The target was the bacterial acyl carrier protein AcpXL.

Target sequence: MNVNEVYPKVSEIIADVLVIDQDDVTVDKSLIMDLGAESIDFLDLVFQLEKEFKIKIPRGQLEKNARGDLAEDEFEKGGALTERGLAALKSYLSEVPAERFKTNMKVNEIPMLFTVETFCKLVVSALQEQQAVEALA

Starting nanobody, numbered sequentially: DVQLVESGGGVVQPGGSLRLSCVASGYPHPPDFNGWYRQAPGKEREKVAHILIFGYQQYADSAKGRFTISRDESKNTVYLQMNSLRPEDTAAYYCRAANEEDPPYYWGQGTLVTVSS

Predicted complex (target, then binder):
Amino acid sequence: MNVNEVYPKVSEIIADVLVIDQDDVTVDKSLIMDLGAESIDFLDLVFQLEKEFKIKIPRGQLEKNARGDLAEDEFEKGGALTERGLAALKSYLSEVPAERFKTNMKVNEIPMLFTVETFCKLVVSALQEQQAVEALA
Amino acid sequence: DVQLVESGGGVVQPGGSLRLSCVASGYPHPPDFNGWYRQAPGKEREKVAHILIFGYQQYADSAKGRFTISRDESKNTVYLQMNSLRPEDTAAYYCRAANEEDPPYYWGQGTLVTVSS
Repeated sequence: MNVNEVYPKVSEIIADVLVIDQDDVTVDKSLIMDLGAESIDFLDLVFQLEKEFKIKIPRGQLEKNARGDLAEDEFEKGGALTERGLAALKSYLSEVPAERFKTNMKVNEIPMLFTVETFCKLVVSALQEQQAVEALA
Repeated sequence: DVQLVESGGGVVQPGGSLRLSCVASGYPHPPDFNGWYRQAPGKEREKVAHILIFGYQQYADSAKGRFTISRDESKNTVYLQMNSLRPEDTAAYYCRAANEEDPPYYWGQGTLVTVSS
């Protein structure tokens, strides 16, 4: 499956969790900045996506993916992204417009970057991982 | 068994400070979400502050600039630093946590904060 194939259901779930019009839930929208998501809505969203697609999104997967191959102290210092950390984050969140990344970005600002497409990609990735595991069985 | 135990409440004068603590037990991993809520007599429970993955924080308008949520994963503890307290902050304060597998969220028993001369 790809982003276009999961988007209709992902957008429906986002609209339901946030109690908003599905027509407003487009791939480029930030859940926090554009759609008004609160922190607890992220947990509800992930839970509903796992149930709908019958997938698991492992604890810490978003943090691991954002850091990539960098050690923790290569990714951030004192709560602020390093230059290498910012570059790794931009590579991971390639769907996010470049103007949203700040030069002195703090780690705790990363969730403000997450878009509808970010969650579509998360679902696609989890489906592919699940299919690979099932193929080996 | 998941348990959340709040502490640090008490009586303080207007303009004073308190630091609330919430110790979690029974979680196999630190929760992805922690929150502080409060309930004054005769009112509905309301959000005060949340902390999420990456340490992303959200605050109610009434708390913004005065309260700070933080988390110490090594102690499985979440804190609420409350500064510049006002009489309208008087309430029972509740810690909240969620695990990633269960939509029912867990609540603590509460700790009372009274702001009075």

All structures and effects described here were predicted, and none was measured.

Trial 1 changed the binder's F to Y at position 33 (CDR1) and E to R at position 101 (CDR3). F33 had rested on target I40 and L43, while E101 had no steady partner. Predicted binding deteriorated versus the parent sequence, which was retained. No reliable binding mode emerged, leaving the cause unclear.

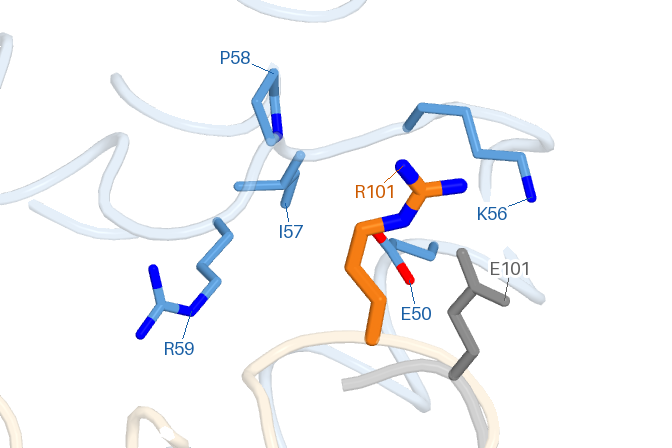
E to R at position 101 near target E50, K56 and R59, with the old side chain gray, the new one orange and target residues blue. Dashes in these pictures mark polar contacts in a single prediction; the text counts only contacts that most of the models share.

Trial 2 introduced Y to N at position 56 (CDR2) and A to M at position 98 (CDR3). Y56 had lain against target I32, S39, P111 and M112, and A98 had grazed L43. With these mutations in place, predicted binding fell sharply, and the parent stayed. The complex could not be modelled reliably, but small, polar asparagine would probably cover this largely nonpolar patch poorly.

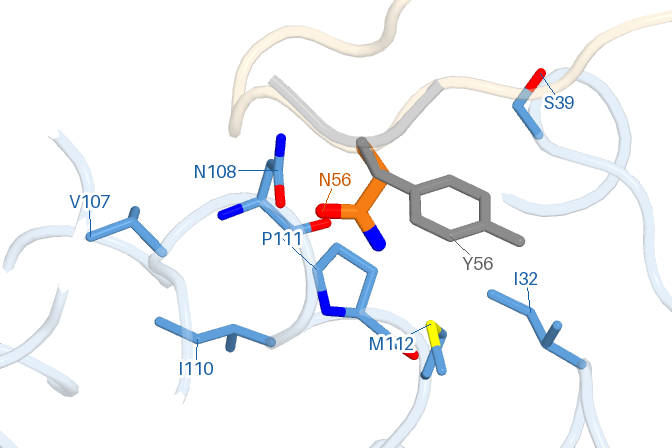
Y to N at position 56, overlaid on the parent pose near target I32, S39, P111 and M112.

Trial 3 combined D to M at position 32 (CDR1) with F to I at position 54 (CDR2). D32 had formed a salt bridge with target R59, and F54 had nestled among target L62, E63, A66, V107, I110, P111 and F114. With both installed, the binder was predicted to be far inferior and was dropped. Its placement was uncertain; losing either the charge pair or the ring could have been responsible.

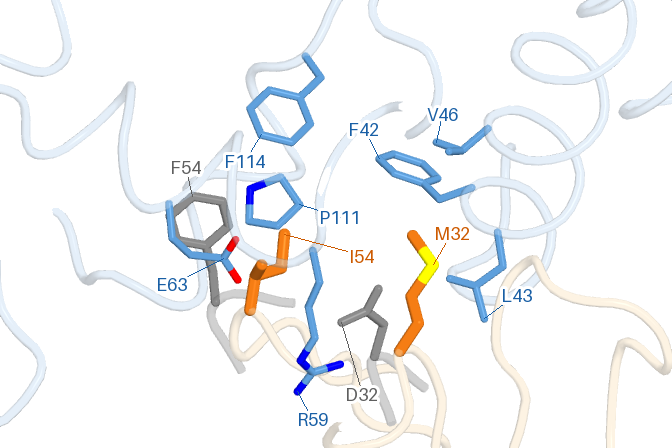
D to M at position 32 and F to I at position 54, overlaid on the parent pose near target R59, E63, P111 and F114.

Trial 4 paired F to I at position 54, in that mostly hydrophobic pocket, with A to D at position 98, at the edge of target L43. Predicted binding deteriorated greatly versus the parent, which was kept. Again no dependable pose resulted. The mutation shared with trial 3 suggested that isoleucine filled the pocket poorly, although it was never tested alone.

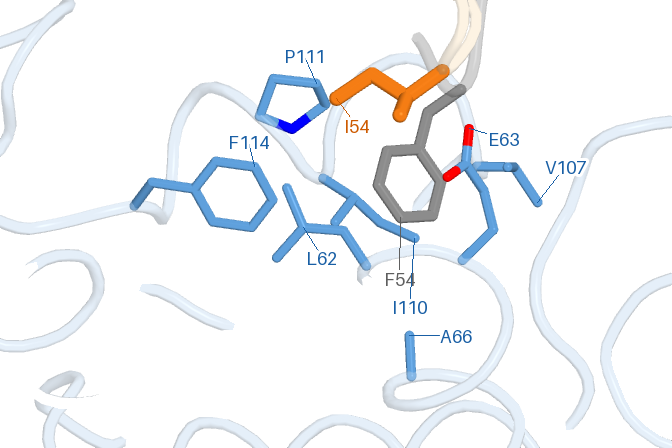
F to I at position 54, overlaid on the parent pose near target L62, V107, I110 and F114.

Trial 5 made F to W at position 54 and Y to N at position 56, replacing two rings that both touched target P111. With these in place, computed binding fell steeply, and the parent remained. No convincing complex formed. The asparagine had also featured in trial 2, so tryptophan's own effect was unresolved.

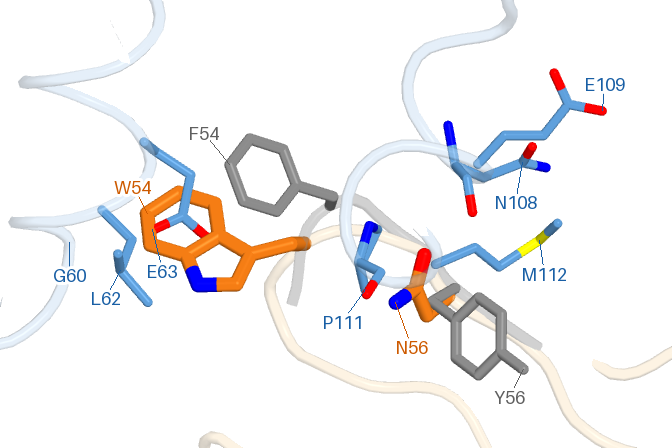
F to W at position 54 and Y to N at position 56, overlaid on the parent pose near target L62, E63, P111 and M112.

Trial 6 introduced L to I at position 52 and G to P at position 55, both in CDR2. L52 had contacted target S39, F42 and L43, while G55 skimmed N108. The variant was predicted to be a much poorer binder and was discarded. Its pose was unreliable, possibly because rigid proline distorted the loop carrying F54 and Y56.

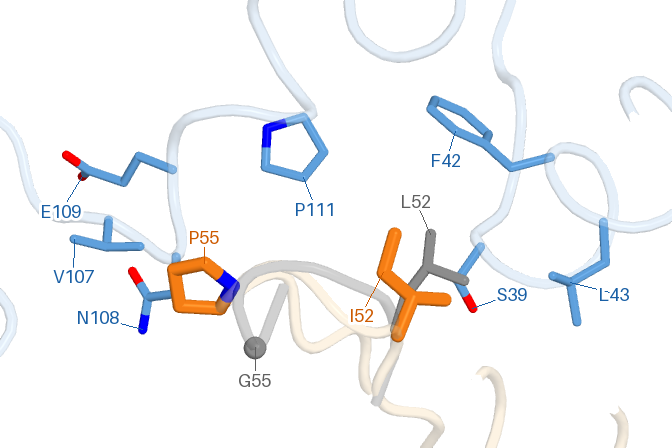
L to I at position 52 and G to P at position 55, overlaid on the parent pose near target S39, F42, L43 and N108.

Trial 7 changed I to F at position 53 (CDR2) and E to I at position 100 (CDR3). I53 had touched target L62 and E63, and E100 had leaned on R59. Predicted binding improved, and this variant became the parent. F53 reached target F42, L62 and P111, while I100 met L43 and V46. The added hydrophobic contact probably outweighed the loss of binder L52's contact with L43 and binder Y105's hydrogen bond to D44.

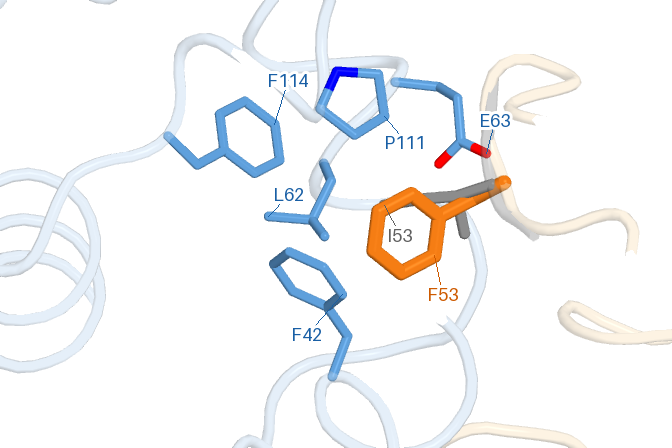
I to F at position 53, with target F42, L62, E63, P111 and F114.

Trial 8 combined L to I at position 52, then against target S39 and F42, with P to R at position 103 (CDR3), against target F47. With these in place, predicted binding rose, and both were carried forward. I52 kept the same partners. R103 retained F47 and added a salt bridge to target D44, a plausible source of the gain, while binder I100 also reached F47. Isoleucine's acceptance here cast further suspicion on the proline in trial 6.

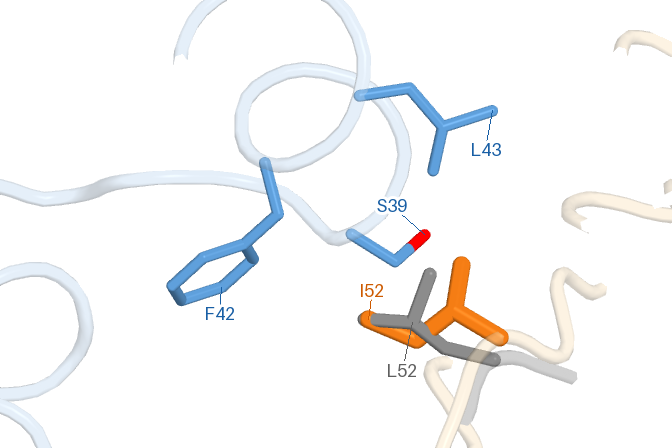
L to I at position 52, with target S39, F42 and L43.

Trial 9 made F to W at position 33, over target I40 and L43, and G to N at position 55, beside N108. With both installed, the binder was predicted to be superior and became the parent. W33 kept both contacts and added packing and a hydrogen bond with target S39, suggesting that a broad ring bearing a donor suited this spot. N55 remained peripheral, while binder D32 and I52 lost touch with L43 and F42, respectively.

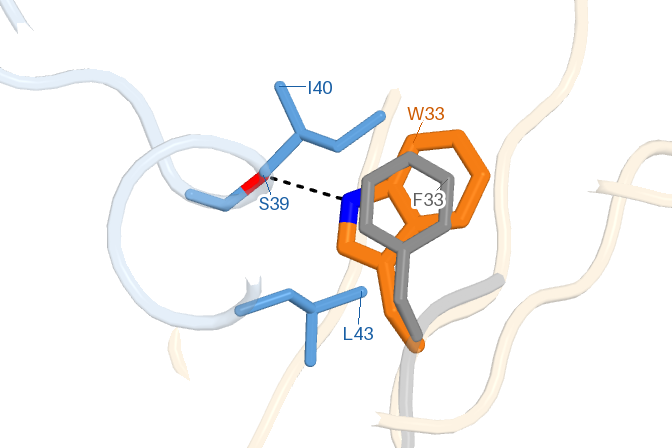
F to W at position 33, with target S39, I40 and L43.

Trial 10 introduced P to L at position 30 (CDR1), whose backbone hydrogen-bonded to target R59, and Y to T at position 56, on the I32, S39, P111 and M112 patch. Predicted binding deteriorated markedly versus the parent, which was retained. L30 preserved the backbone bond. T56 bonded to the backbone of target N108 but kept only P111 of its former partners, so a hydrogen bond apparently could not replace the ring's coverage.

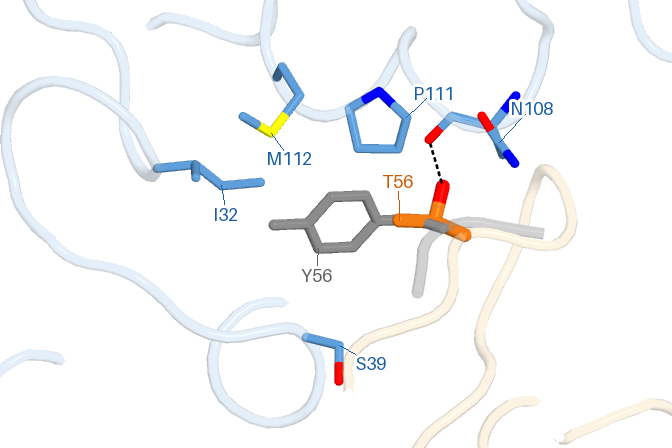
Y to T at position 56, with target I32, S39, N108, P111 and M112.

Trial 11 changed F to A at position 54, in the pocket, and R to Y at position 103, the partner of target D44. With these in place, computed binding fell heavily, and the parent stood. No trustworthy pose was obtained; an emptied pocket and a missing salt bridge were both plausible causes.

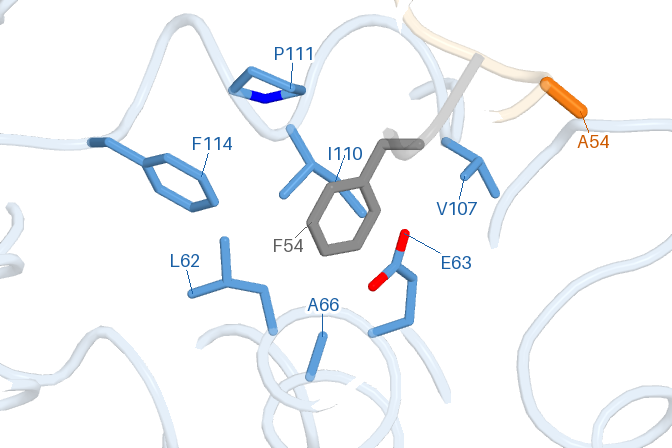
F to A at position 54, overlaid on the parent pose near target L62, V107, I110 and F114.

Trial 12 combined D to S at position 32, which had paired with target R59, and F to I at position 53, by then against F42, L62, P111 and F114. The variant was predicted to be far inferior and was dropped. S32 only brushed L43, and I53 reached just L62 and E63. Binder H29 and E73 also lost polar links to R59, so both charge pairing and aromatic packing probably suffered.

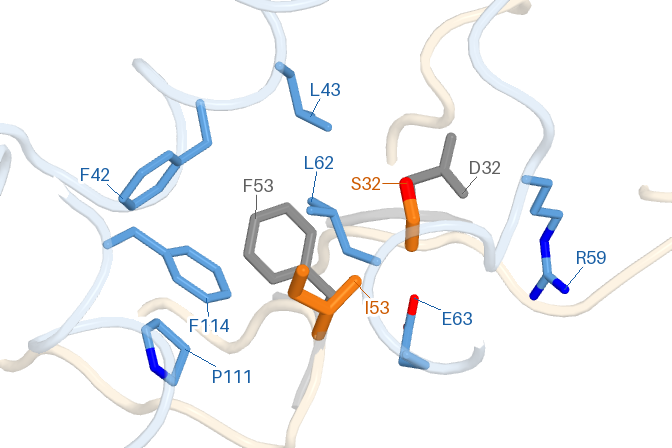
D to S at position 32 and F to I at position 53, with target F42, R59, L62 and F114.

Trial 13 made W to S at position 33, over target S39, I40 and L43, and N to Y at position 55, near N108. Predicted binding deteriorated severely versus the parent, which was kept. The binder could not be placed reliably, perhaps because serine left the two aliphatic side chains uncovered.

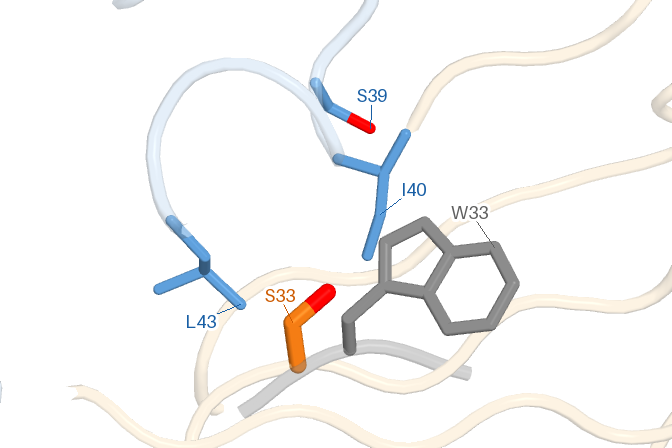
W to S at position 33, overlaid on the parent pose near target S39, I40 and L43.

Trial 14 introduced N to T at position 55 and R to M at position 96 (CDR3), residues that only grazed target N108 and I40, respectively. With these in place, predicted binding fell sharply, and the parent remained. T55 stayed marginal and M96 had no steady partner. Binder Y56 lost S39 and binder E73 lost its salt bridge to R59, but these shifts did not readily explain so large a drop.

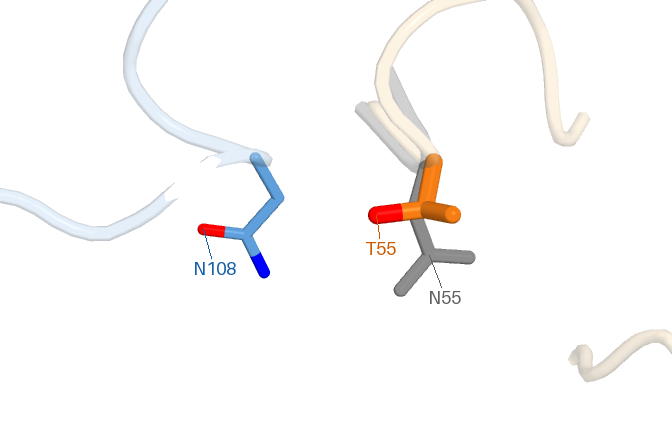
N to T at position 55, with target N108.

Trial 15 changed F to Y at position 53 and F to M at position 54, neighbors that shared target L62, P111 and F114. With both installed, the binder was predicted to be much weaker and was discarded. Y53 lost P111 and F114, while M54 lost A66 and F114. Neither a hydroxylated ring nor a flexible chain seemed to reproduce the fit of the phenylalanine pair.

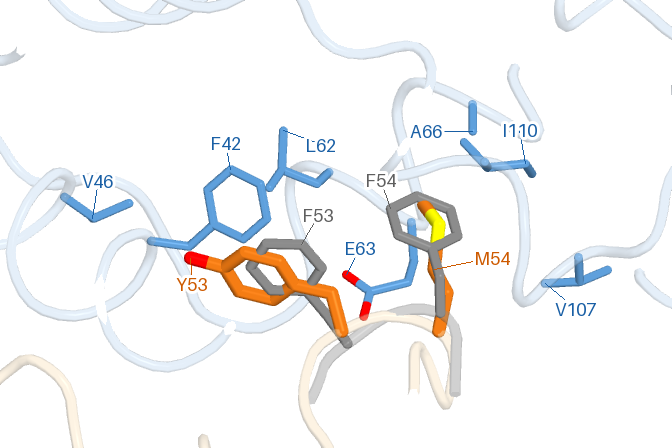
F to Y at position 53 and F to M at position 54, with target F42, L62, A66 and V107.

Trial 16 paired F to Y at position 54, in the pocket, with R to S at position 96, near target I40. Predicted binding deteriorated greatly versus the parent, which was retained. Y54 kept every pocket contact and bonded to the backbone of target L62, while S96 had no steady partner. The contacts offered little explanation: burying a hydroxyl may have been costly, or R96, also replaced in trial 14, may have mattered indirectly.

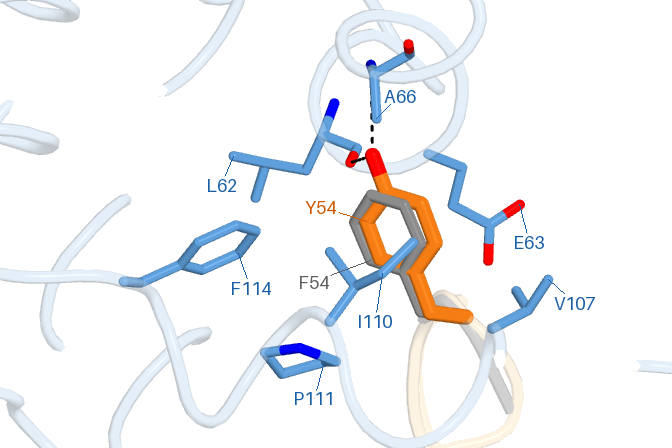
F to Y at position 54, with target L62, E63, V107 and F114.

Trial 17 made Q to D at position 58 (CDR2) and A to G at position 98. Q58 had touched target E38 and bonded to the S39 backbone, while A98 skimmed L43. With these in place, predicted binding rose, and the variant became the parent. D58 hydrogen-bonded to both the backbone and side chain of target S39, and G98 stayed marginal. Binder H50 and Y105 gained packing on I40 and L43, respectively, although binder E73 lost its salt bridge. A closer fit around S39 probably helped.

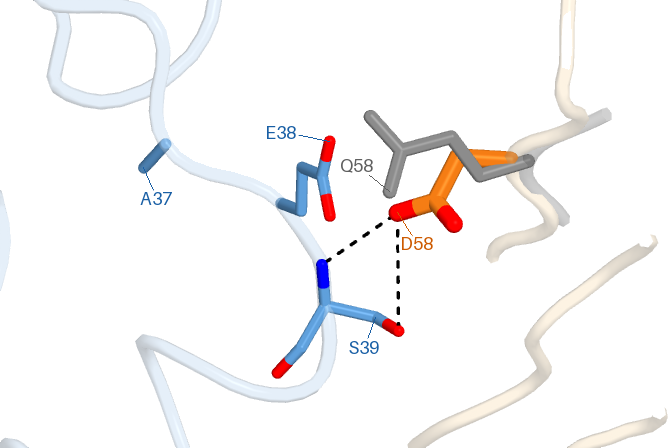
Q to D at position 58, with target A37, E38 and S39.

Trial 18 combined H to Q at position 50 (CDR2), against target I40, with F to A at position 54, in the pocket. The variant was predicted to be a far inferior binder and was dropped. Q50 gained hydrogen bonds to target E38 and the I40 backbone, but A54 made only a backbone bond to E63, and binder W33 lost its bond to S39. The new polar contacts apparently could not offset the vacant pocket.

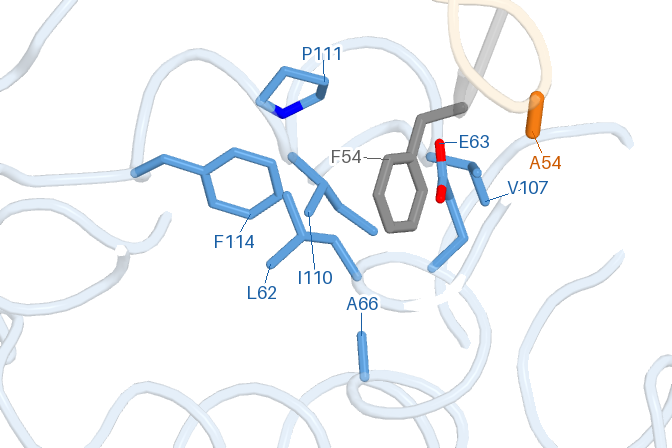
F to A at position 54, with target L62, E63, V107 and F114.

The best design came from trial 17 and carried the mutations of trials 7, 8, 9 and 17. It had a confidently modelled interface and was predicted to bind far better than the starting nanobody.

Final sequence: DVQLVESGGGVVQPGGSLRLSCVASGYPHPPDWNGWYRQAPGKEREKVAHIIFFNYQDYADSAKGRFTISRDESKNTVYLQMNSLRPEDTAAYYCRAGNIEDRPYYWGQGTLVTVSS

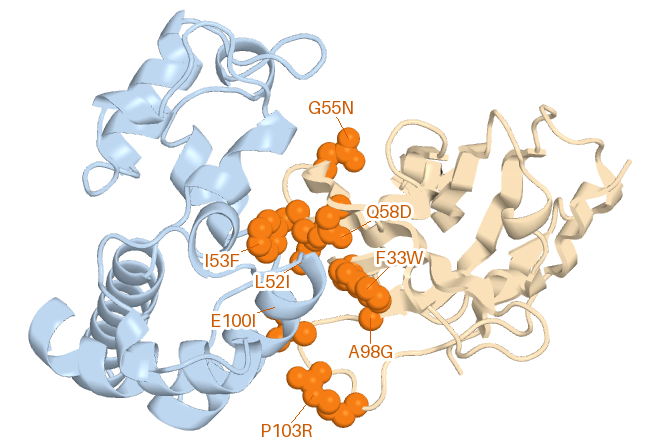
The final complex, with the target pale blue, the binder pale orange and side chains that differ from the start as orange spheres.

Overall, the predictions favored aromatic CDR2 side chains on the target's hydrophobic surface: F54 in the pocket lined by L62, V107, I110, P111 and F114, F53 extending to F42, and Y56 covering I32 and M112. They also favored the broad ring of W33 over target S39, I40 and L43, and aliphatic I100 against L43, V46 and F47. Polar groups complemented this core, with binder D58 bonding to S39 and binder D32, K47 and R103 pairing with target R59, E38 and D44, respectively.

The predictions disfavored every variant that replaced F54, shrank the ring at position 33, 53 or 56, removed D32 or R96, or put proline at position 55. Because mutations always came in pairs, these individual preferences remained inferences.